# Nanobody substitutions against a CoA-binding domain protein

The target is a CoA-binding domain-containing protein from Bacillota.

Target sequence: MTIKDALAEKVWAVIGATHKTDKFGYKIYKCLKEHGYEVYPVNPNVESIDGDTCYPSLSALPVVPSVVDFVVPEAAGLAAIDECKQLGIKMIWLQPGADKPAVLAKAQEVGLDYIQDCVLVQLP

Starting nanobody, numbered sequentially: QVQLVESGGGLVQPRGSLRLSCAASGFTFSKYGMSWYRQAPGKEREMVSTILANGRKTNYSDSVKGRFTISRDNAKNTVYLHMNSLKPEDTAVYYCNAVAGYLFPWGQGTQVTVSS

Modelled complex:
């Protein structure tokens, strides 16, 4: 699984997306959206981002995303991997800081393909 | 308080069918994806099937694909598991809960026994 393969997928979710415009989660969400992806923001503490509905979990989404972008601390990342496995999601994108060794180990254990990179670098 | 009440289990012959129900209360049911899980004696609890909050997508473990169907009725706060072509290895206590990451306290479960 390559960066090219992930960026070819249309439907994404961003866990850790936020309405706070100076945060990485906002910038990732907006970057993907502005580049034409179908992007769903996920954050249990946020109701909307720039007028777009924000969902409390991946299972609350109206569709199953092809790629899940992780912009969350280790504990939330570990929980989201379990959710991805149960939903049949196979591809995750770990932003800098979300790619802690425990998260990588768990992704490997459950059989998820993962990328360690920054969407802002890949989609300028 | 959150309550998850499973029902519809029983003793059934191989290749038989059962319909399990899970009545949910104490939370906004329509906001949560739901899963069925099962636990056979001496084994870890395992996911059987998952359904999105809006009911539009489902996922199944390989062991039950093509035989089990999950559905939900958000107006009745209920999730169902229609089990067909039952096998002795399907014998377990069946539980419902939210999708992993958002689990509530487990209910009592409902026993499904498929005679050999």
């Amino acid at each position: 699984m390559t960066i090219k393969d992930a960026l070819a997928e249309k439907v994404w979710a961003v866990i850790g997306a936020t309405h706070k415009t100076d945060k990485f989660g906002y910038k990732i969400y907006k970057c993907l959206k502005e580049h034409g992806y179908e992007v769903y923001p996920v954050n249990p503490n946020v109701e909307s981002i720039d007028g777009d509905t924000c969902y409390p979990s991946l299972s609350a989404l109206p569709v199953v995303p092809s790629v899940v972008d992780f912009v969350v601390p280790e504990a939330a990342g570990l929980a989201a991997i379990d959710e991805c496995k149960q939903l049949g999601i196979k591809m995750i994108w770990l932003q800098p800081g979300a790619d802690k060794p425990a998260v990588l180990a768990k992704a490997q254990e459950v059989g998820l393909d993962y990328i360690q990179d920054c969407v802002l670098v890949q989609l300028p | 308080q959150v309550q998850l009440v499973e029902s519809g289990g029983g003793l059934v012959q191989p290749r038989g069918s059962l319909r399990l129900s899970c009545a949910a209360s104490g939370f906004t049911f329509s906001k949560y994806g739901m899963s069925w899980y099962r636990q056979a004696p001496g084994k870890e609890r395992e996911m059987v099937s998952t359904i999105l909050a809006n009911g539009r997508k489902t996922n199944y473990s390989d062991s039950v694909k093509g035989r089990f169907t999950i559905s939900r009725d958000n107006a009745k706060n209920t999730v169902y598991l229609h089990m067909n072509s039952l096998k002795p290895e399907d014998t377990a206590v069946y539980y419902c809960n939210a999708v992993a990451g958002y689990l509530f306290p487990w209910g009592q479960g409902t026993q499904v026994t498929v005679s050999s």

Every structure here, like every gain, loss or neutral result, is computed rather than measured.

## 1. Positions 52 and 53

Changing CDR2 with L to F at position 52 and A to H at position 53 scores far below the starting baseline. The original leucine rests against target S59, V63 and V64, while the alanine shares a backbone-to-backbone hydrogen bond with S59. The variant cannot be placed reliably, perhaps through crowding by either ring.

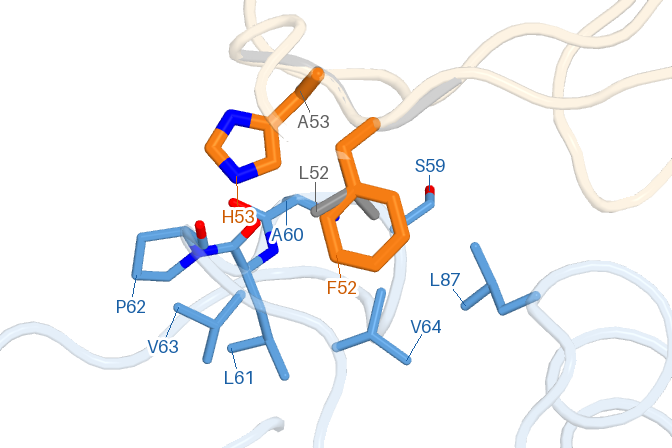
L to F at position 52 and A to H at position 53, overlaid on the earlier pose near target S59, V63 and V64 (old side chains gray, new orange, target blue). In every panel, a dashed line is a polar contact in that particular model; the text goes by what most predictions agree on, which may be fewer bonds.

## 2. Position 53

A to P at position 53 is predicted to be severely damaging. Its binding mode is uncertain. Proline lacks an amide hydrogen and restricts the loop, and either feature could disrupt the backbone pairing with target S59.

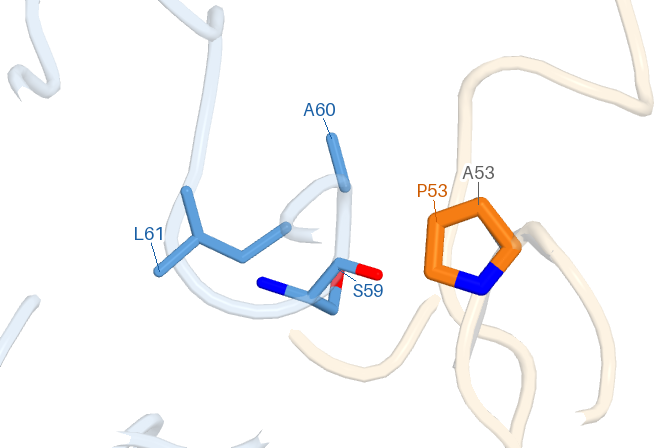
A to P at position 53, overlaid on the earlier pose beside target S59–L61.

## 3. Position 50

With T to I at position 50, in CDR2, the design ranks much lower. Threonine hydrogen-bonds to the backbone of target Q86, whereas the variant has no dependable placement. Isoleucine's extra bulk and missing hydroxyl may both matter.

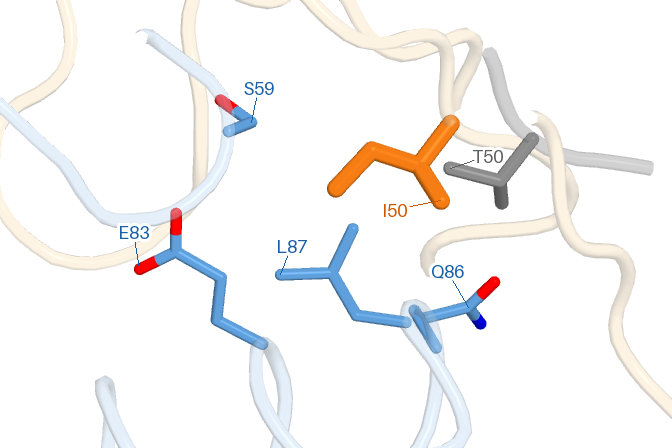
T to I at position 50, near target Q86 and L87.

## 4. Position 104

F to L at position 104, in CDR3, is superior by the score and enters the baseline. Neither side chain touches the target consistently, so the contacts leave the gain unexplained.

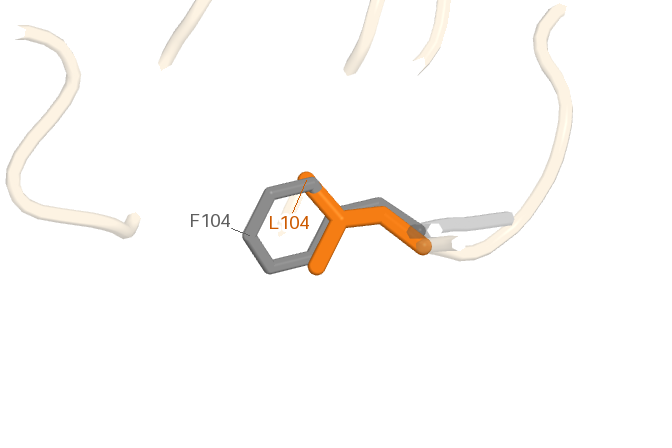
F to L at position 104, with no target residue close enough to draw.

## 5. Positions 59 and 101

Together, N to Y at position 59 and G to W at position 101 are predicted to weaken binding greatly. The CDR2 asparagine hydrogen-bonds to the target Q86 backbone and touches Q86 and L87, while the CDR3 glycine only grazes target A79. No convincing complex emerges, and either large ring could be responsible.

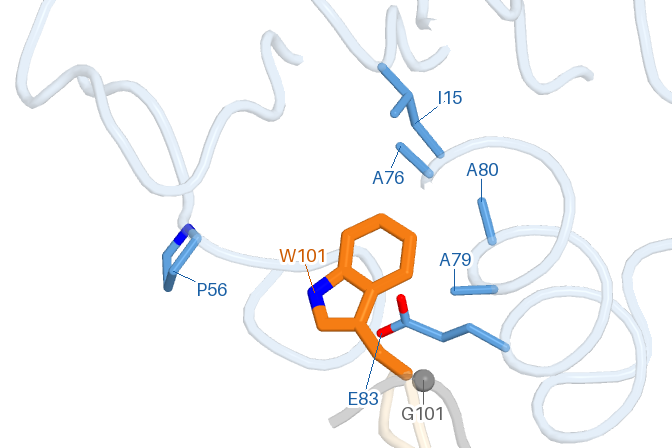
G to W at position 101, near target A79 and E83.

## 6. Position 57

K to Y at position 57, in CDR2, is predicted to strengthen binding and is carried forward. Lysine touches only target V64. Tyrosine keeps that contact, reaches target L87 and hydrogen-bonds to its backbone. An aromatic ring plausibly covers these nonpolar side chains better than a flexible, charged chain does.

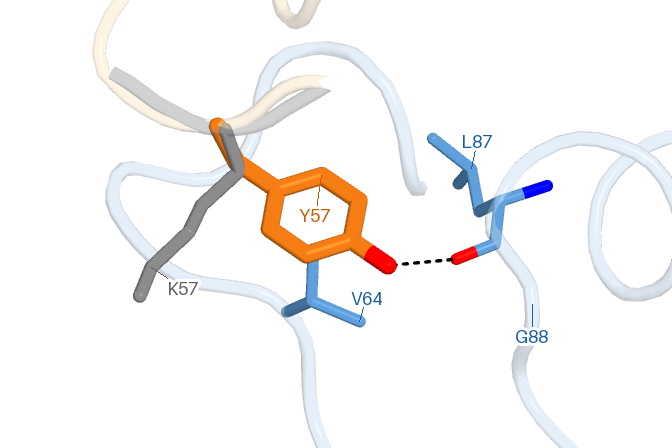
K to Y at position 57, beside target V64, L87 and G88.

## 7. Position 35

S to Q at position 35, in CDR1, is far inferior by the score. Serine hydrogen-bonds to target Q86, and glutamine bonds to that residue's backbone instead. Binder A98 and V99 gain contacts, but framework Y37 and M47 both lose hold of Q86. The longer side chain seems to disturb the pocket they form.

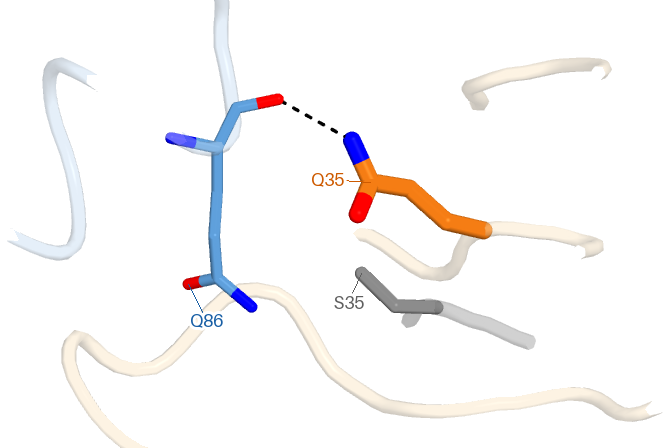
S to Q at position 35, beside target Q86.

## 8. Position 50

T to Y at position 50 scores well below the baseline, where threonine now simply rests against target Q86. Tyrosine instead touches target L87 and bonds to its backbone. Despite added contacts from binder A53 and V99, binder N54, Y57 and N59 all lose hydrogen bonds, suggesting that the ring displaces CDR2.

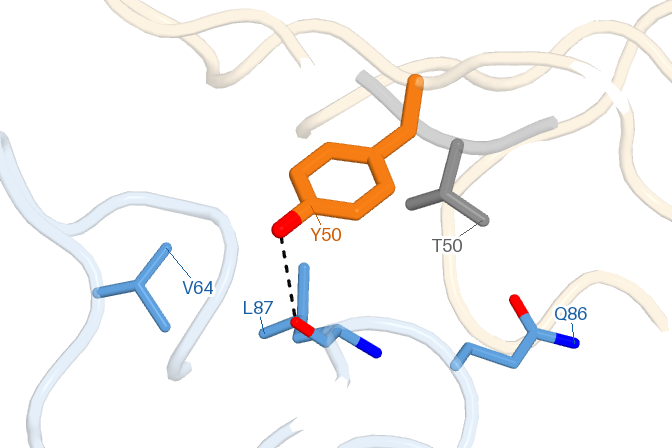
T to Y at position 50, near target V64, Q86 and L87.

## 9. Position 52

L to D at position 52 ranks far lower. Leucine covers target S59, V63 and V64, while the aspartate variant finds no trustworthy orientation. Burying a charge against this largely nonpolar patch is probably costly.

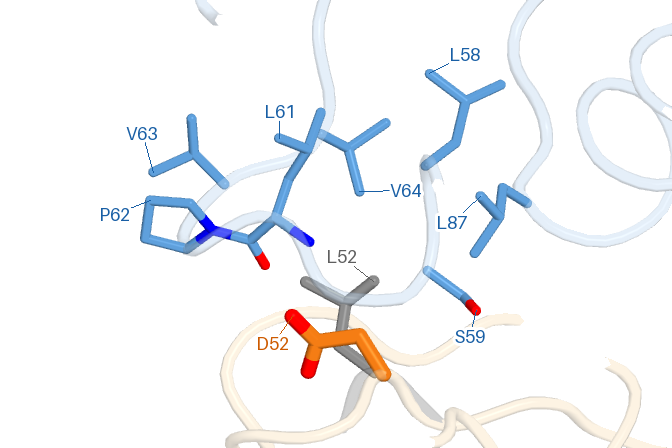
L to D at position 52, overlaid on the earlier pose near target S59, V63 and V64.

## 10. Position 35

The substitution S to I at position 35 is predicted to be highly damaging. Isoleucine touches target Q86 but cannot replace serine's hydrogen bond. Binder V99 reaches target L87, yet binder Y37, N59 and A100 each lose an interaction. With step 7, this suggests the site needs a side chain that is small as well as polar.

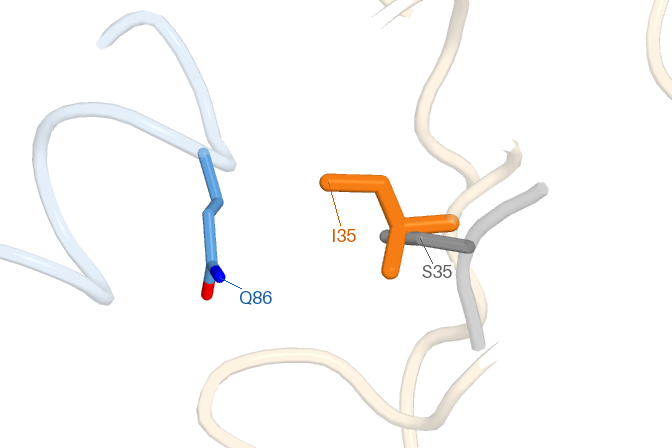
S to I at position 35, beside target Q86.

## 11. Position 57

Y to F at position 57 is predicted to be tolerated, scoring about level with the baseline, which keeps tyrosine. Phenylalanine preserves the contacts with target V64 and L87 but drops the hydrogen bond to the L87 backbone. The ring therefore appears to supply most of the gain in step 6.

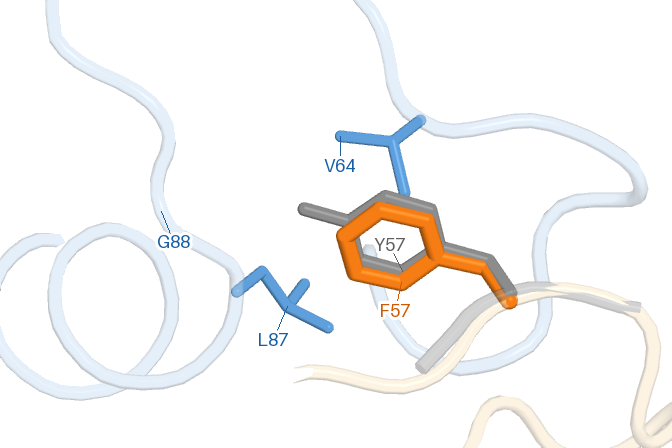
Y to F at position 57, beside target V64, L87 and G88.

## 12. Positions 54 and 99

Combining N to L at position 54 with V to L at position 99 scores far below the baseline. The CDR2 asparagine bonds to the target P62 backbone, and the CDR3 valine lies against target S59, E83 and Q86. The variant's placement is unreliable, and lost polarity at 54 cannot be separated from added bulk at 99.

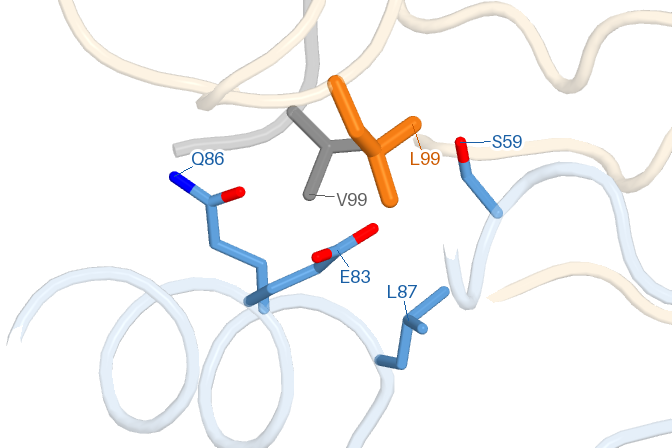
V to L at position 99, near target S59, E83, Q86 and L87.

## 13. Positions 50 and 52

The pairing of T to S at position 50 and L to Y at position 52 ranks higher and becomes the baseline. Serine hydrogen-bonds to the target Q86 backbone, where threonine only touched that residue. Tyrosine keeps leucine's contacts with target S59 and V64, and trades V63 for L87.

The neighbours adjust: binder Y57 reaches target V63, binder N59 touches target Q86, and binder V99 shifts from target S59 to L87. Binder N54 and Y57 lose their hydrogen bonds, which thus seem dispensable here. This step alone cannot credit either substitution.

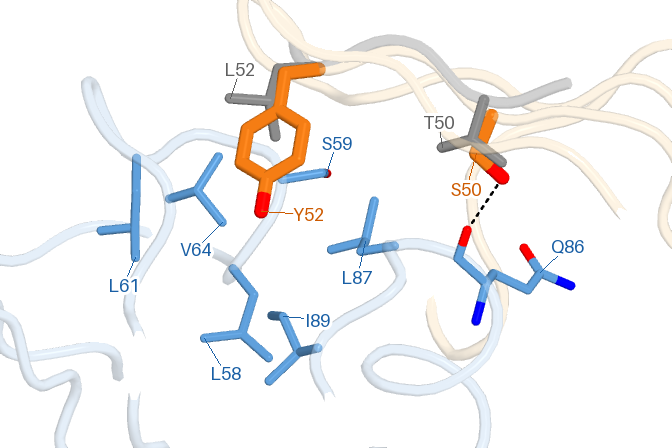
T to S at position 50 and L to Y at position 52, near target S59, V64, Q86 and L87.

## 14. Position 52

Reverting Y to L at position 52 is inferior by the score, so tyrosine stays. Leucine touches the same target residues plus V63, and the hydrogen bonds from binder N54 and Y57 return. However, binder Y57 loses target V63, and binder N59 lies less closely against target Q86. Tyrosine evidently contributes when serine occupies position 50, perhaps through a better fit, though the contacts do not settle why.

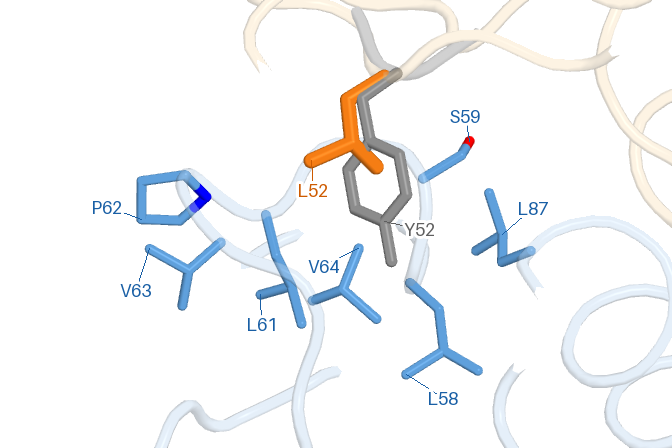
Y to L at position 52, near target S59, V63, V64 and L87.

## 15. Positions 50 and 59

S to Y at position 50, with N to Y at position 59, is predicted to weaken binding sharply. Both original residues hydrogen-bond to the target Q86 backbone, and the variant has no credible binding mode. Crowding would fit step 8, but tyrosine at 59 remains untested on its own.

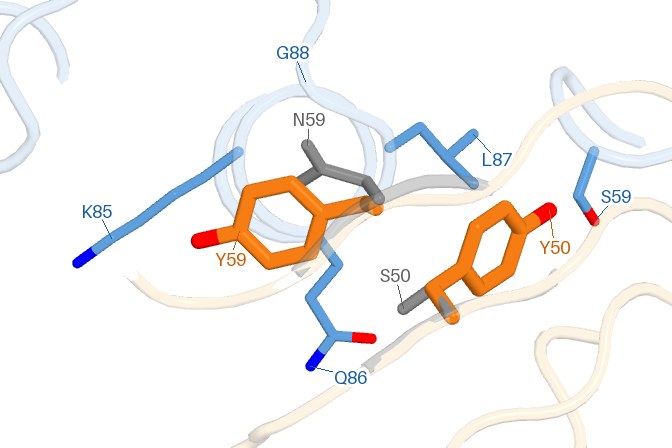
S to Y at position 50 and N to Y at position 59, overlaid on the earlier pose near target K85–G88.

## 16. Position 57

For Y to W at position 57, the design ranks much lower. Both rings touch target V63 and V64, and only binder N59's side-by-side contact with target Q86 disappears. Tryptophan may be too bulky, but so small a contact change hardly explains the drop.

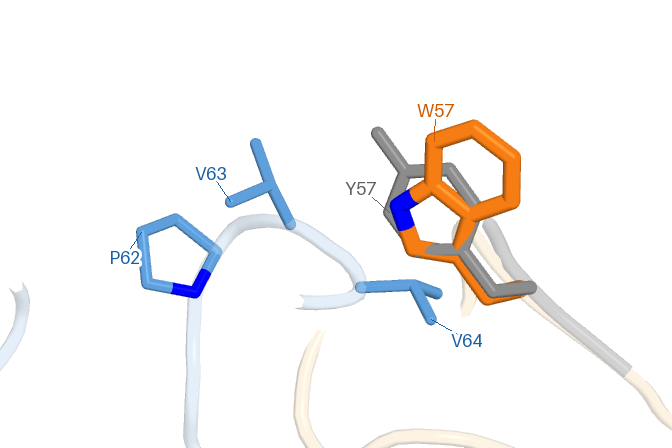
Y to W at position 57, beside target P62–V64.

## 17. Positions 52 and 99

Y to G at position 52 plus V to A at position 99 scores far below the baseline. Tyrosine covers target S59, V64 and L87, and valine meets target E83 and L87. The variant's docking is uncertain, probably because so much contact surface is removed, though each substitution's share is unknown.

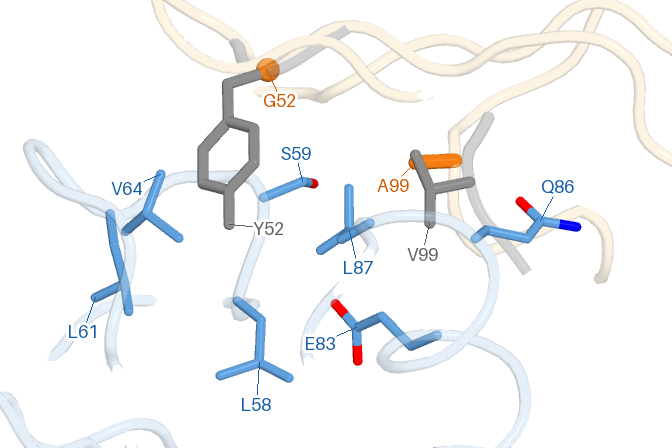
Y to G at position 52 and V to A at position 99, overlaid on the earlier pose near target S59, V64, E83 and L87.

## What the predictions favor

The best design comes from step 13, ranks far higher than the start and has a confidently modelled interface. It carries F to L at position 104, K to Y at position 57, T to S at position 50 and L to Y at position 52.

Final sequence: QVQLVESGGGLVQPRGSLRLSCAASGFTFSKYGMSWYRQAPGKEREMVSSIYANGRYTNYSDSVKGRFTISRDNAKNTVYLHMNSLKPEDTAVYYCNAVAGYLLPWGQGTQVTVSS

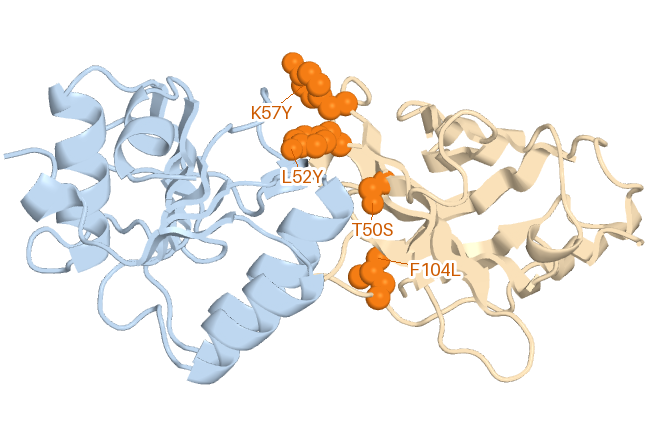
The final complex, with the target pale blue, the binder pale orange and the changed side chains as orange spheres.

The modelled interface centers on target Q86, held by binder S35, Y37, M47, S50, N59 and A100. The predictions favor small hydroxyl side chains at 35 and 50, and keeping asparagine at 59. Over target V63, V64 and L87, they favor tyrosine at 52 and a single aromatic ring at 57.

Binder G33 and A53 hold target S59 through their backbones, V99 meets target E83 and L87, and Y102 reaches target P56, S57 and E83. These are best preserved, although 33 and 102 are never varied and 99 changes only in pairs. Leucine at 104 is favored without a lasting contact.

The predictions argue against larger side chains at 35 or 50, aspartate at 52, proline at 53 and tryptophan at 57.